Designing a minibinder for a FecR domain protein

The target is a FecR protein domain-containing protein from Pseudomonadota: MKSFQSLSRREWLQQALVLSGYSLTAGSALLSPLVHALGKVPKQLSADESIFTLSGKVKVNGQAANSKTIITANDTVETESNSQLIFVVGKDAHILRENSKVIFSGEQDKIESGLQLTKGKLLSVFGKRQQSEKEHKIKTTTATIGIRGTGVYAESFNDHSYVCTCYGQTAIQANNDKTSLEIVSAVHHDSPRYVLADGRSGNFIESAPMKNHTDEELMLIEALVGRNTPFSSLMGYSKPRRTY

The starting design is a 94-residue minibinder: DETREANLKLLENMLNSADNEDPDLEVLDDMFWVLRQLAERFPELRKEYKKHFEEILAKIIEHLENRDDDDDDEEEKEKFIEAAKEFLEEVKSS

Predicted structure:
């Protein structure tokens, strides 16, 4: 009885989140009303689960994935068109958009860990790394992004990347110009950036508008790893947690 | 160039922030992490502004050593202090 109710409720939440674009009023605004109407965010995934939602066709290490597939910090994940994956790897959680490929490299590299987004779009929340841990990085075609305890949305194209530090700190560096390096400190989507494959020395990083991801998505994937976004605790207060 | 100038201004802002009366642990942690990123990715900046790195690190260490934290935080604080002192020695000797 309890297992059927729990699974049915979980399946209902998963279906509602996948279909969040359909509302009584507007499609793209549905995730916030869905979370609000349910009165809660999803529970943290259990230790033997990686995938919260799988839509369309997804491959893990070249093999077709399903909702029970386990994803580790050394796996390659790829989505086709009309596909999306919401999943957990260790203390991190992700939404991988369609037409995307991410390569995790946690245990093979002794100097650094992280992921490489070779194409497509990824929303990530990362658990805090201590000063003694390996450096953790996101690599795109045009950018290398040092991270710790942050929310990051990234898009990887052949000639540029989009990088939003949703909260926390990142160190953004252009792959084709080491002098183009910017430390970004954000409370709430403050400084999105383009990182170019080409440009004048020292000028490969440009301002960008916030786009293509939502607070509700960040709150969802933080909840899957048992956390809350920093900005949910700051509602009603004006001072940011990090100032420089 | 503009990126280099922006990173230098960040370094100066951090020095001013290190003079604050009672920065919280997360601010100290963020400042230290930023210094390490700058030193790793921009080694000429570390050499050019050696005294700034030394002064900021010394202030971070001073604030950490003067904190009255919970027992659970004490071990992490000691590891942080050790890492900061090691980095300061690297800066002084380079």
């Amino acid at each position: 009885m309890k297992s059927f109710q729990s699974l049915s409720r979980r399946e209902w939440l998963q279906q509602a989140l996948v279909l969040s674009g359909y509302s009584l009023t507007a499609g793209s605004a549905l995730l916030s009303p869905l979370v609000h109407a349910l009165g809660k965010v999803p529970k943290q995934l259990s230790a033997d689960e990686s995938i919260f939602t799988l839509s369309g066709k997804v491959k893990v290490n070249g093999q077709a994935a399903n909702s029970k597939t386990i994803i580790t910090a050394n796996d390659t994940v790829e989505t086709e068109s009309n596909s999306q994956l919401i999943f957990v790897v260790g203390k991190d959680a992700h939404i991988l958009r369609e037409n995307s490929k991410v390569i995790f490299s946690g245990e093979q590299d002794k100097i650094e860990s992280g992921l490489q987004l070779t194409k497509g779009k990824l929303l990530s929340v990362f658990g805090k790394r201590q000063q003694s841990e390996k450096e953790h990085k996101i690599k795109t075609t045009t950018a290398t992004i040092g991270i710790r305890g942050t929310g990051v949305y990234a898009e990887s194209f052949n000639d540029h990347s989009y990088v939003c530090t949703c909260y926390g700190q990142t160190a953004i560096q252009a792959n084709n110009d080491k002098t183009s390096l910017e430390i970004v400190s954000a409370v709430h989507h403050d400084s999105p950036r383009y990182v170019l494959a080409d440009g004048r020395s020292g000028n490969f990083i440009e301002s960008a508008p916030m786009k293509n991801h939502t607070d509700e998505e960040l709150m969802l994937i933080e909840a899957l790893v048992g956390r809350n976004t920093p900005f949910s605790s700051l509602m009603g207060y004006s001072k940011p947690r990090r100032t420089y | 160039d503009e990126t280099r100038e922006a990173n230098l201004k960040l370094l100066e802002n951090m020095l001013n922030s290190a003079d604050n009366e009672d920065p919280d642990l997360e601010v100290l942690d963020d400042m230290f992490w930023v210094l390490r990123q700058l030193a790793e990715r921009f080694p000429e900046l570390r050499k050019e502004y050696k005294k700034h790195f030394e002064e900021i690190l010394a202030k971070i260490i001073e604030h950490l050593e003067n904190r009255d934290d919970d027992d659970d935080d004490e071990e992490e604080k000691e590891k942080f202090i050790e890492a900061a002192k090691e980095f300061l020695e690297e800066v002084k000797s380079s």

The target site combines strand residues, including G146 to R148, Q169 to A171, Q173, L181 and I183, with loop residues such as Q131, E135, T179, G202 and Y244. All structures and outcomes here are computed predictions, and none has been checked by experiment. Each mutant carries swaps in the binder and is compared with its parent, the best design up to that point.

1. Would F42M make a stronger or a weaker candidate for binding the target? Stronger, by prediction. The starting design has no reliable placement on the target, whereas the mutant rests loop residue M42 against target L181. Flexible methionine may fit beside that leucine more easily than a rigid ring does, though there are no earlier contacts to compare. This mutant becomes the parent.

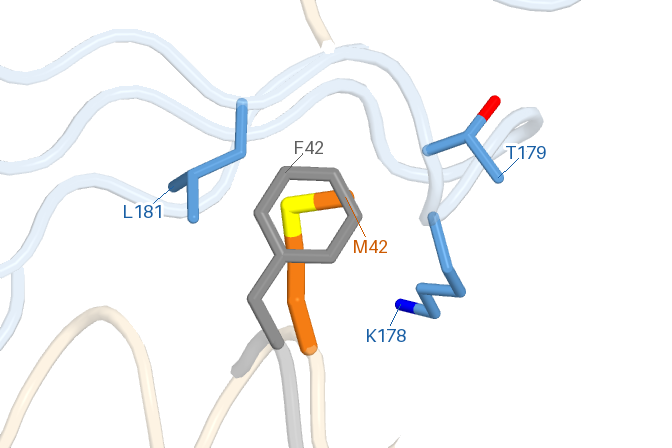
F42M is shown near target K178, T179 and L181, with the old side chain gray, the new one orange and the target's residues blue. Dashes in these pictures mark polar contacts in a single prediction; the text goes by what most predictions agree on, which may be fewer bonds.

2. What is the predicted effect of T3S+V34M on binding? Positive. In binder helix 1, T3 lies against target S180 and L181 and hydrogen-bonds to the G202 backbone; S3 holds G202 through a bond between backbones. In helix 2, M34 keeps valine's contact with target I183 and also reaches Y244. Binder D30 and R41 gain packing against target Y244 and A171, respectively. Methionine's reach may help, but neither swap is tested alone. Both are kept.

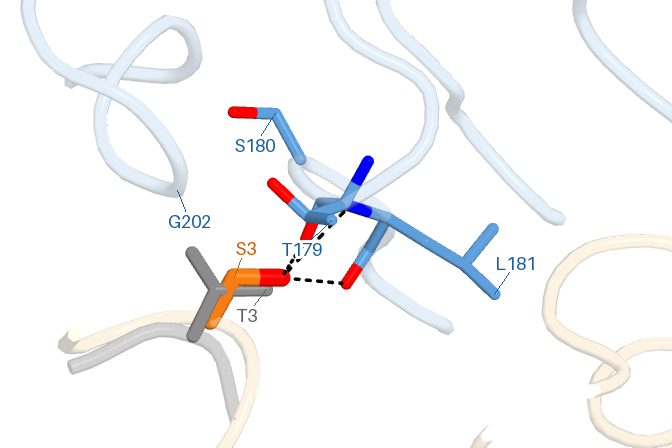
T3S is shown with target T179, S180, L181 and G202.

3. True or false: E2K+S3D+W33R+R41K is predicted to bind less tightly than the parent? True, far less tightly, and it can no longer be placed reliably. The parent's W33 covers target G146 to R148 and Q169 to A171, while its R41 lies along target A171, Q173 and L181 and hydrogen-bonds to the T144 backbone. Binder E2 and S3 make smaller contacts around target G202. Replacing a broad aromatic ring with a positive charge beside target R148 is a plausible cause, although any of these swaps could contribute. The parent stays.

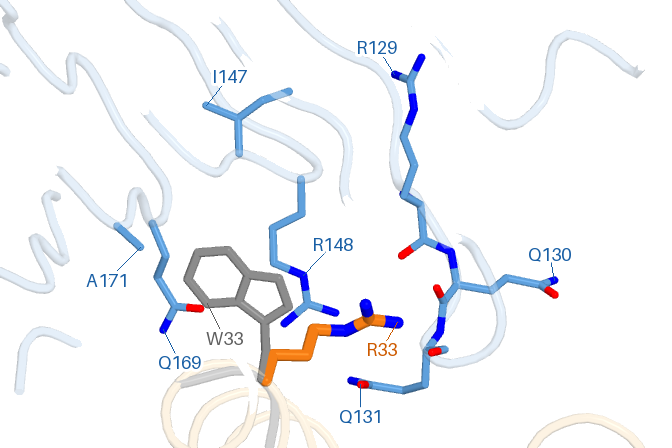
W33R is laid onto the parent's pose, near target Q131, I147, R148, Q169 and A171.

4. Which word describes the expected binding consequence of D29V+D30Q? Decline, and a large one, leaving no dependable pose. In the parent, both helix 2 aspartates form salt bridges with target R148. Binder D29 also hydrogen-bonds to target Q131, and binder D30 touches target Q169 and Y244. Neither replacement is charged, and valine's side chain cannot hydrogen-bond, so the pair probably dismantles this polar network. Both swaps are dropped.

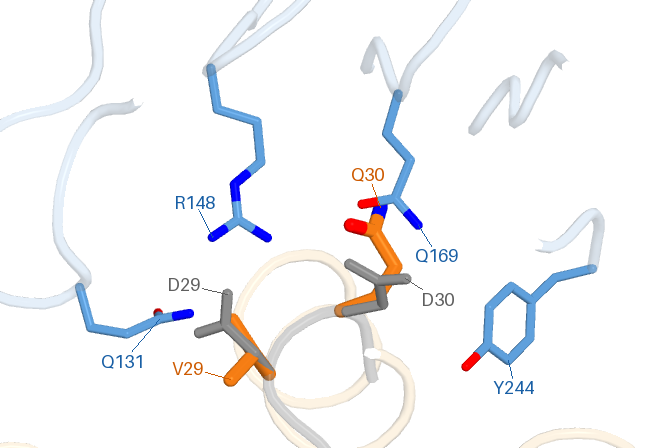
D29V+D30Q is laid onto the parent's pose, beside target Q131, R148, Q169 and Y244.

5. Would V27I make a stronger or a weaker candidate? Neither; predicted binding seems equivalent. On helix 2, V27 touches target R242, and the slightly larger isoleucine also reaches Y244. The added contact brings no clear benefit, so the parent is unchanged.

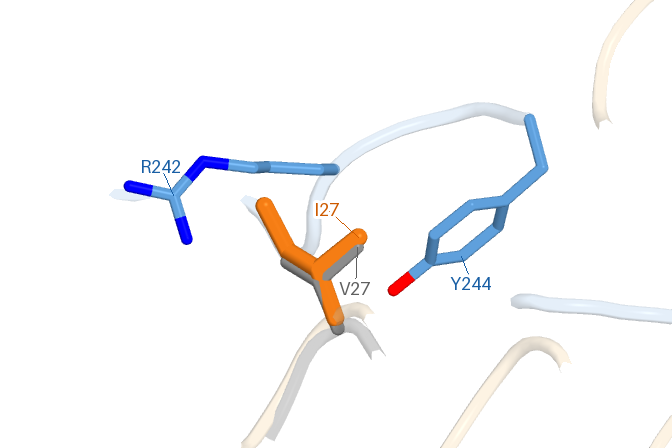
V27I is shown with target R242 and Y244.

6. What is the modelled effect of E2R+M42L on binding? Positive. Binder E2 only grazes target G202 and N203, whereas R2 hydrogen-bonds to the backbone of target I205. Binder L42 meets target T179 and L181 just as methionine does. Arginine's long, hydrogen-donating side chain may explain the gain, but so might leucine's shape. Both swaps carry forward.

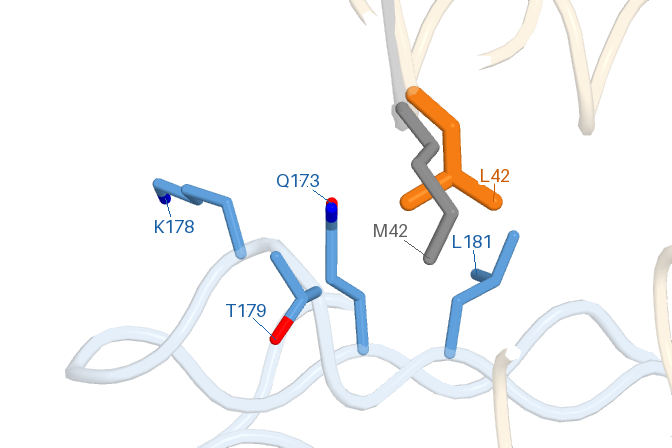
M42L is shown near target Q173, T179 and L181, with the old binder laid onto the new pose.

7. True or false: Q37M is expected to bind less tightly than the parent? False; predicted binding is roughly equal. On helix 2, methionine trades glutamine's hydrogen bond to target E135 for packing, while still touching A171 and I183. Binder R36 gains a hydrogen bond to the target Q131 backbone, and binder R41 a salt bridge with target E135. Gains and losses may cancel, and the swap is not adopted.

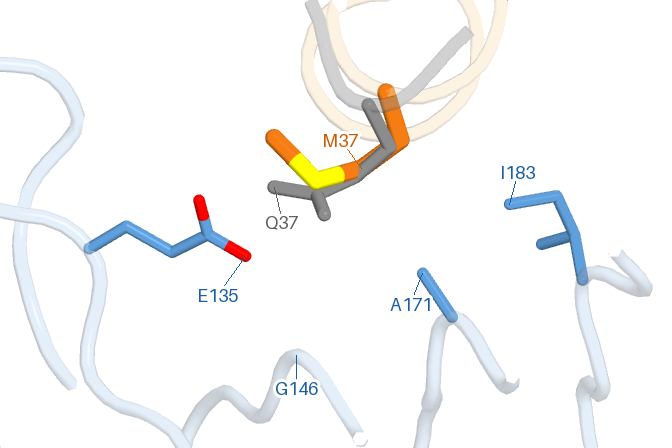
Q37M is shown with target E135, G146, A171 and I183.

8. What verdict sums up the computed binding consequence of W33F+F80Q? Decline. Binder F33 keeps most of tryptophan's footprint but misses target A171. On helix 5, F80 rests against target Q131, which Q80 merely brushes, and binder D29 loses its packing there too. Both swaps reduce aromatic surface, so either could be responsible. The parent stays.

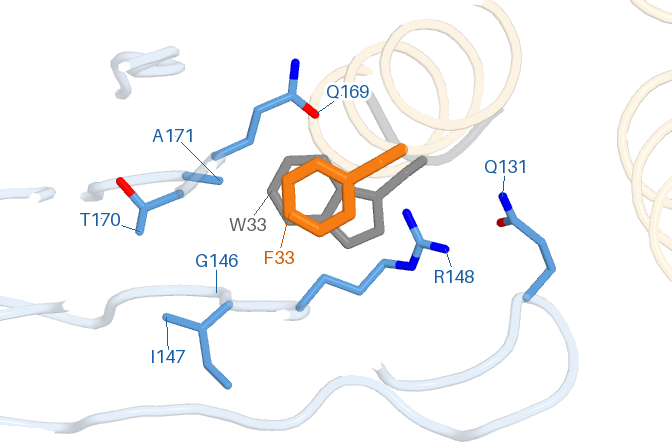
W33F is shown with target G146 to R148 and Q169 to A171.

9. Would F32W be a stronger or a weaker candidate for binding? Neither; it is modelled as about equivalent. Either ring on helix 2 leans against target Q131, and binder D29 loses a backbone hydrogen bond to that residue. The larger ring finds no new partner, and F32 is retained.

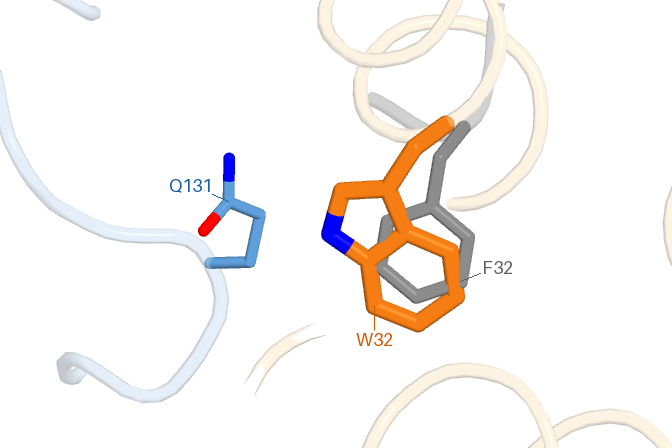
F32W is shown beside target Q131.

10. What is the predicted effect of D30E on binding? Positive. In this parent, D30 forms salt bridges with target R9 and R148. Glutamate, one carbon longer, instead lies against target Q169 and hydrogen-bonds to Y244. Its reach presumably suits this spot well enough to outweigh the lost charge pairs. E30 joins the parent.

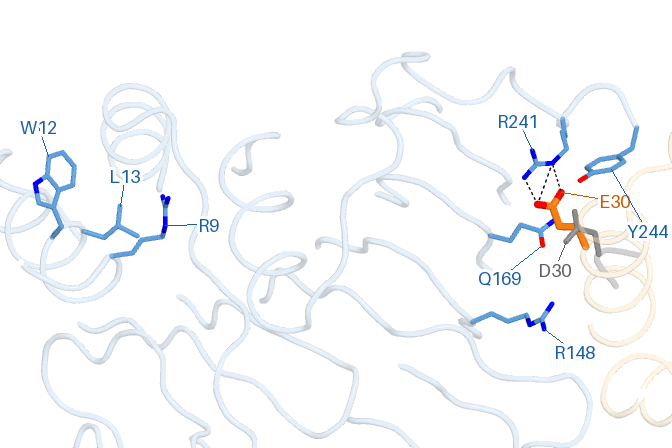
D30E is shown with target R9, R148, Q169 and Y244.

11. True or false: R2H+S3Q+S17Y+E30H is predicted to bind less tightly than the parent? True, by a wide margin. Binder H2 loses arginine's hydrogen bonds to target G202, N203 and I205. Binder Q3 still packs against the target but loses serine's bonds to target L181 and G202. Binder H30 bonds to target Q169 instead of Y244, while Y17, on helix 1, finds no lasting contact. Binder L38 also leaves target I183. The lost bonds near the binder's N-terminus may matter most, though the swaps cannot be separated. None is kept.

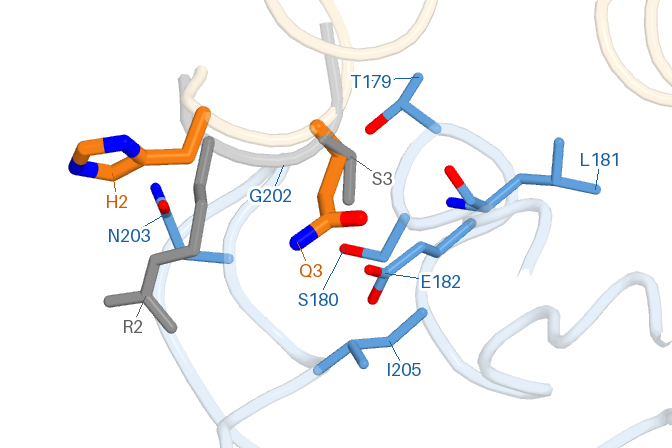
R2H+S3Q is shown with target S180, L181, G202, N203 and I205.

12. What is the expected binding consequence of D1N? None. The binder's first residue goes from skimming target S201 to N203 to resting on G202, and binder L10 and V27 gain contacts with target Y244 and R242, respectively. These additions apparently count for little, and the parent stands.

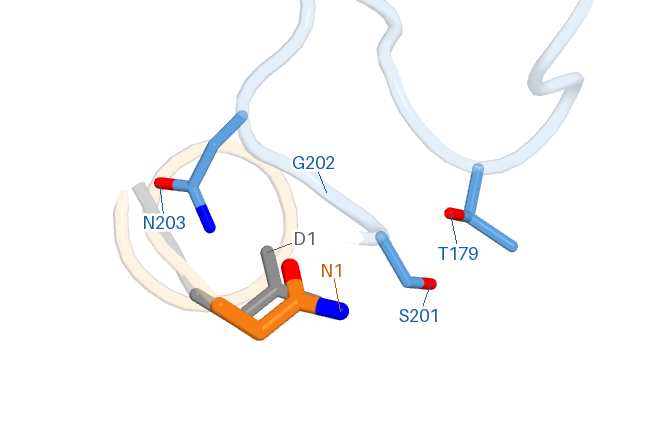
D1N is shown with target T179, S201, G202 and N203.

13. Would D1N+M34S+R36K+R41M make a stronger or a weaker candidate? Stronger, the prediction suggests. Binder R41 hydrogen-bonds to target T144 and Q173 but sits close to the like-charged K137. Neutral M41 packs against target T144, Q173 and L181, plausibly relieving that repulsion. Binder S34 gives up target Y244, keeps I183 and hydrogen-bonds to Q169. Binder K36 loses arginine's faint touch on target Q131, and N1, which makes little difference alone, again meets target G202. The credit belongs to the set, which is carried forward.

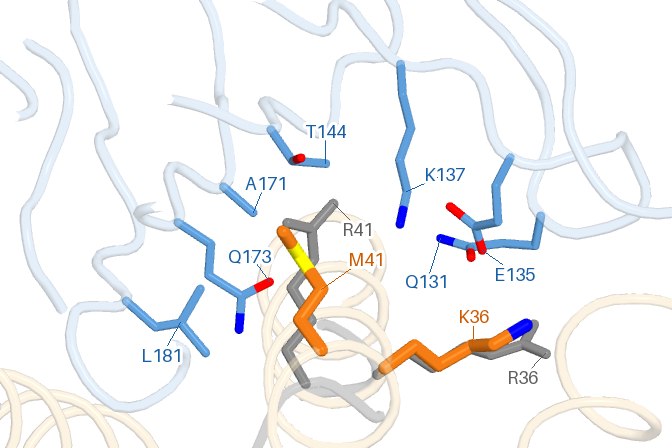
R36K+R41M is shown with target Q131, K137, T144, Q173 and L181.

14. What is the computed effect of R2K+L42F on binding? Negative. Binder R2 has a backbone hydrogen bond to target N203, while K2 only brushes that region, and neighbouring S3 loses its packing against target S180. Binder F42 touches target T179 and L181 as leucine does, so its contacts reveal no penalty, although the first mutant also argues against a ring here. The parent is retained.

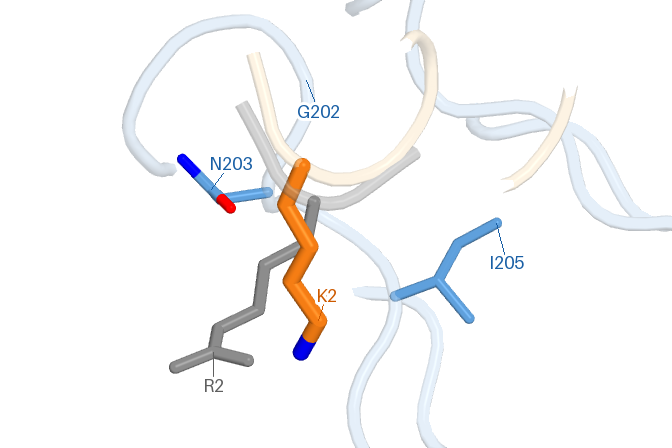
R2K is shown with target G202, N203 and I205.

15. True or false: D19K+Q37M+K79D+F87L is predicted to bind less tightly than the parent? False; it is predicted to bind more tightly. On helix 5, K79 hardly reaches target S132, but D79 settles against Q130 and hydrogen-bonds to the Q131 and S132 backbones and the S132 side chain. Binder M37 again trades a hydrogen bond to target E135 for packing, and binder W33 now bonds to E135. Binder positions 19 and 87 have no lasting target contact before or after. Aspartate readily accepts backbone hydrogen bonds, making K79D the likeliest contributor, though it is not isolated. All these swaps are kept.

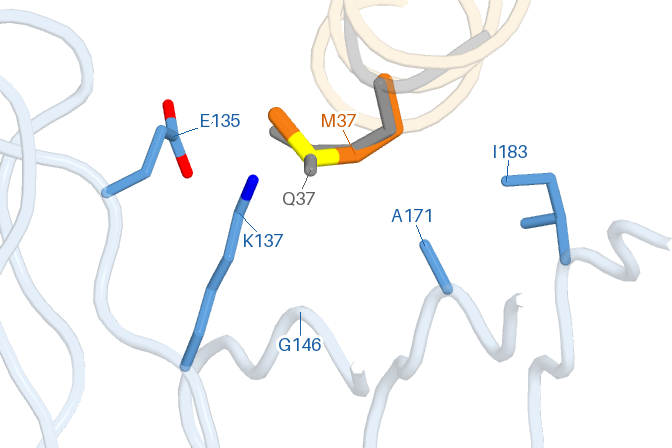
Q37M is shown with target E135, K137, A171 and I183.

This last mutant is the best overall, with a confidently modelled interface and far better predicted binding than the start: NRSREANLKLLENMLNSAKNEDPDLEVLDEMFWSLKMLAEMLPELRKEYKKHFEEILAKIIEHLENRDDDDDDEEEKEDFIEAAKELLEEVKSS

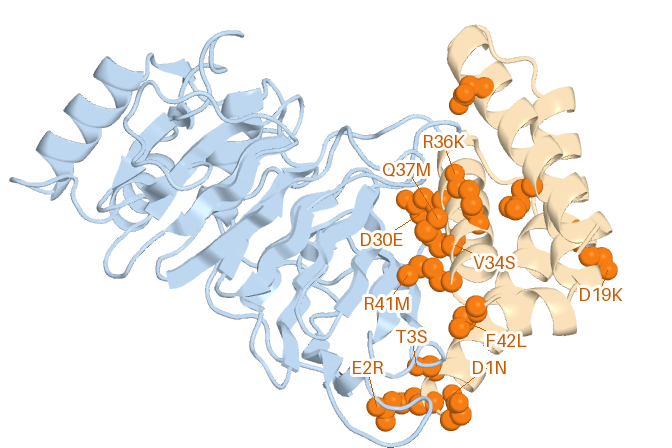
The whole final complex is shown with the target pale blue, the binder pale orange and side chains that differ from the start as orange spheres.

The predictions favor a binder whose helix 2 carries the interface. They favor tryptophan at 33 across the target strands around I147 and T170, aspartate at 29 beside target K128, Q131 and R148, and glutamate at 30 against target Q169. Near target L181 they prefer uncharged, nonaromatic side chains, with methionine at 41 and leucine or methionine at 42. At the edges they favor hydrogen bonding, from binder R2 and S3 to the target stretch from G202 to I205, and from binder D79 to the target's Q131 loop. Only the gains from F42M and D30E are isolated; the other preferences are inferred from combined swaps. On that evidence, avoid shrinking or charging binder position 33, removing the acids at 29 and 30 together, disrupting the bonds at 2 and 3, or restoring phenylalanine at 42. Extra bulk at 27 or 32 offers no predicted advantage.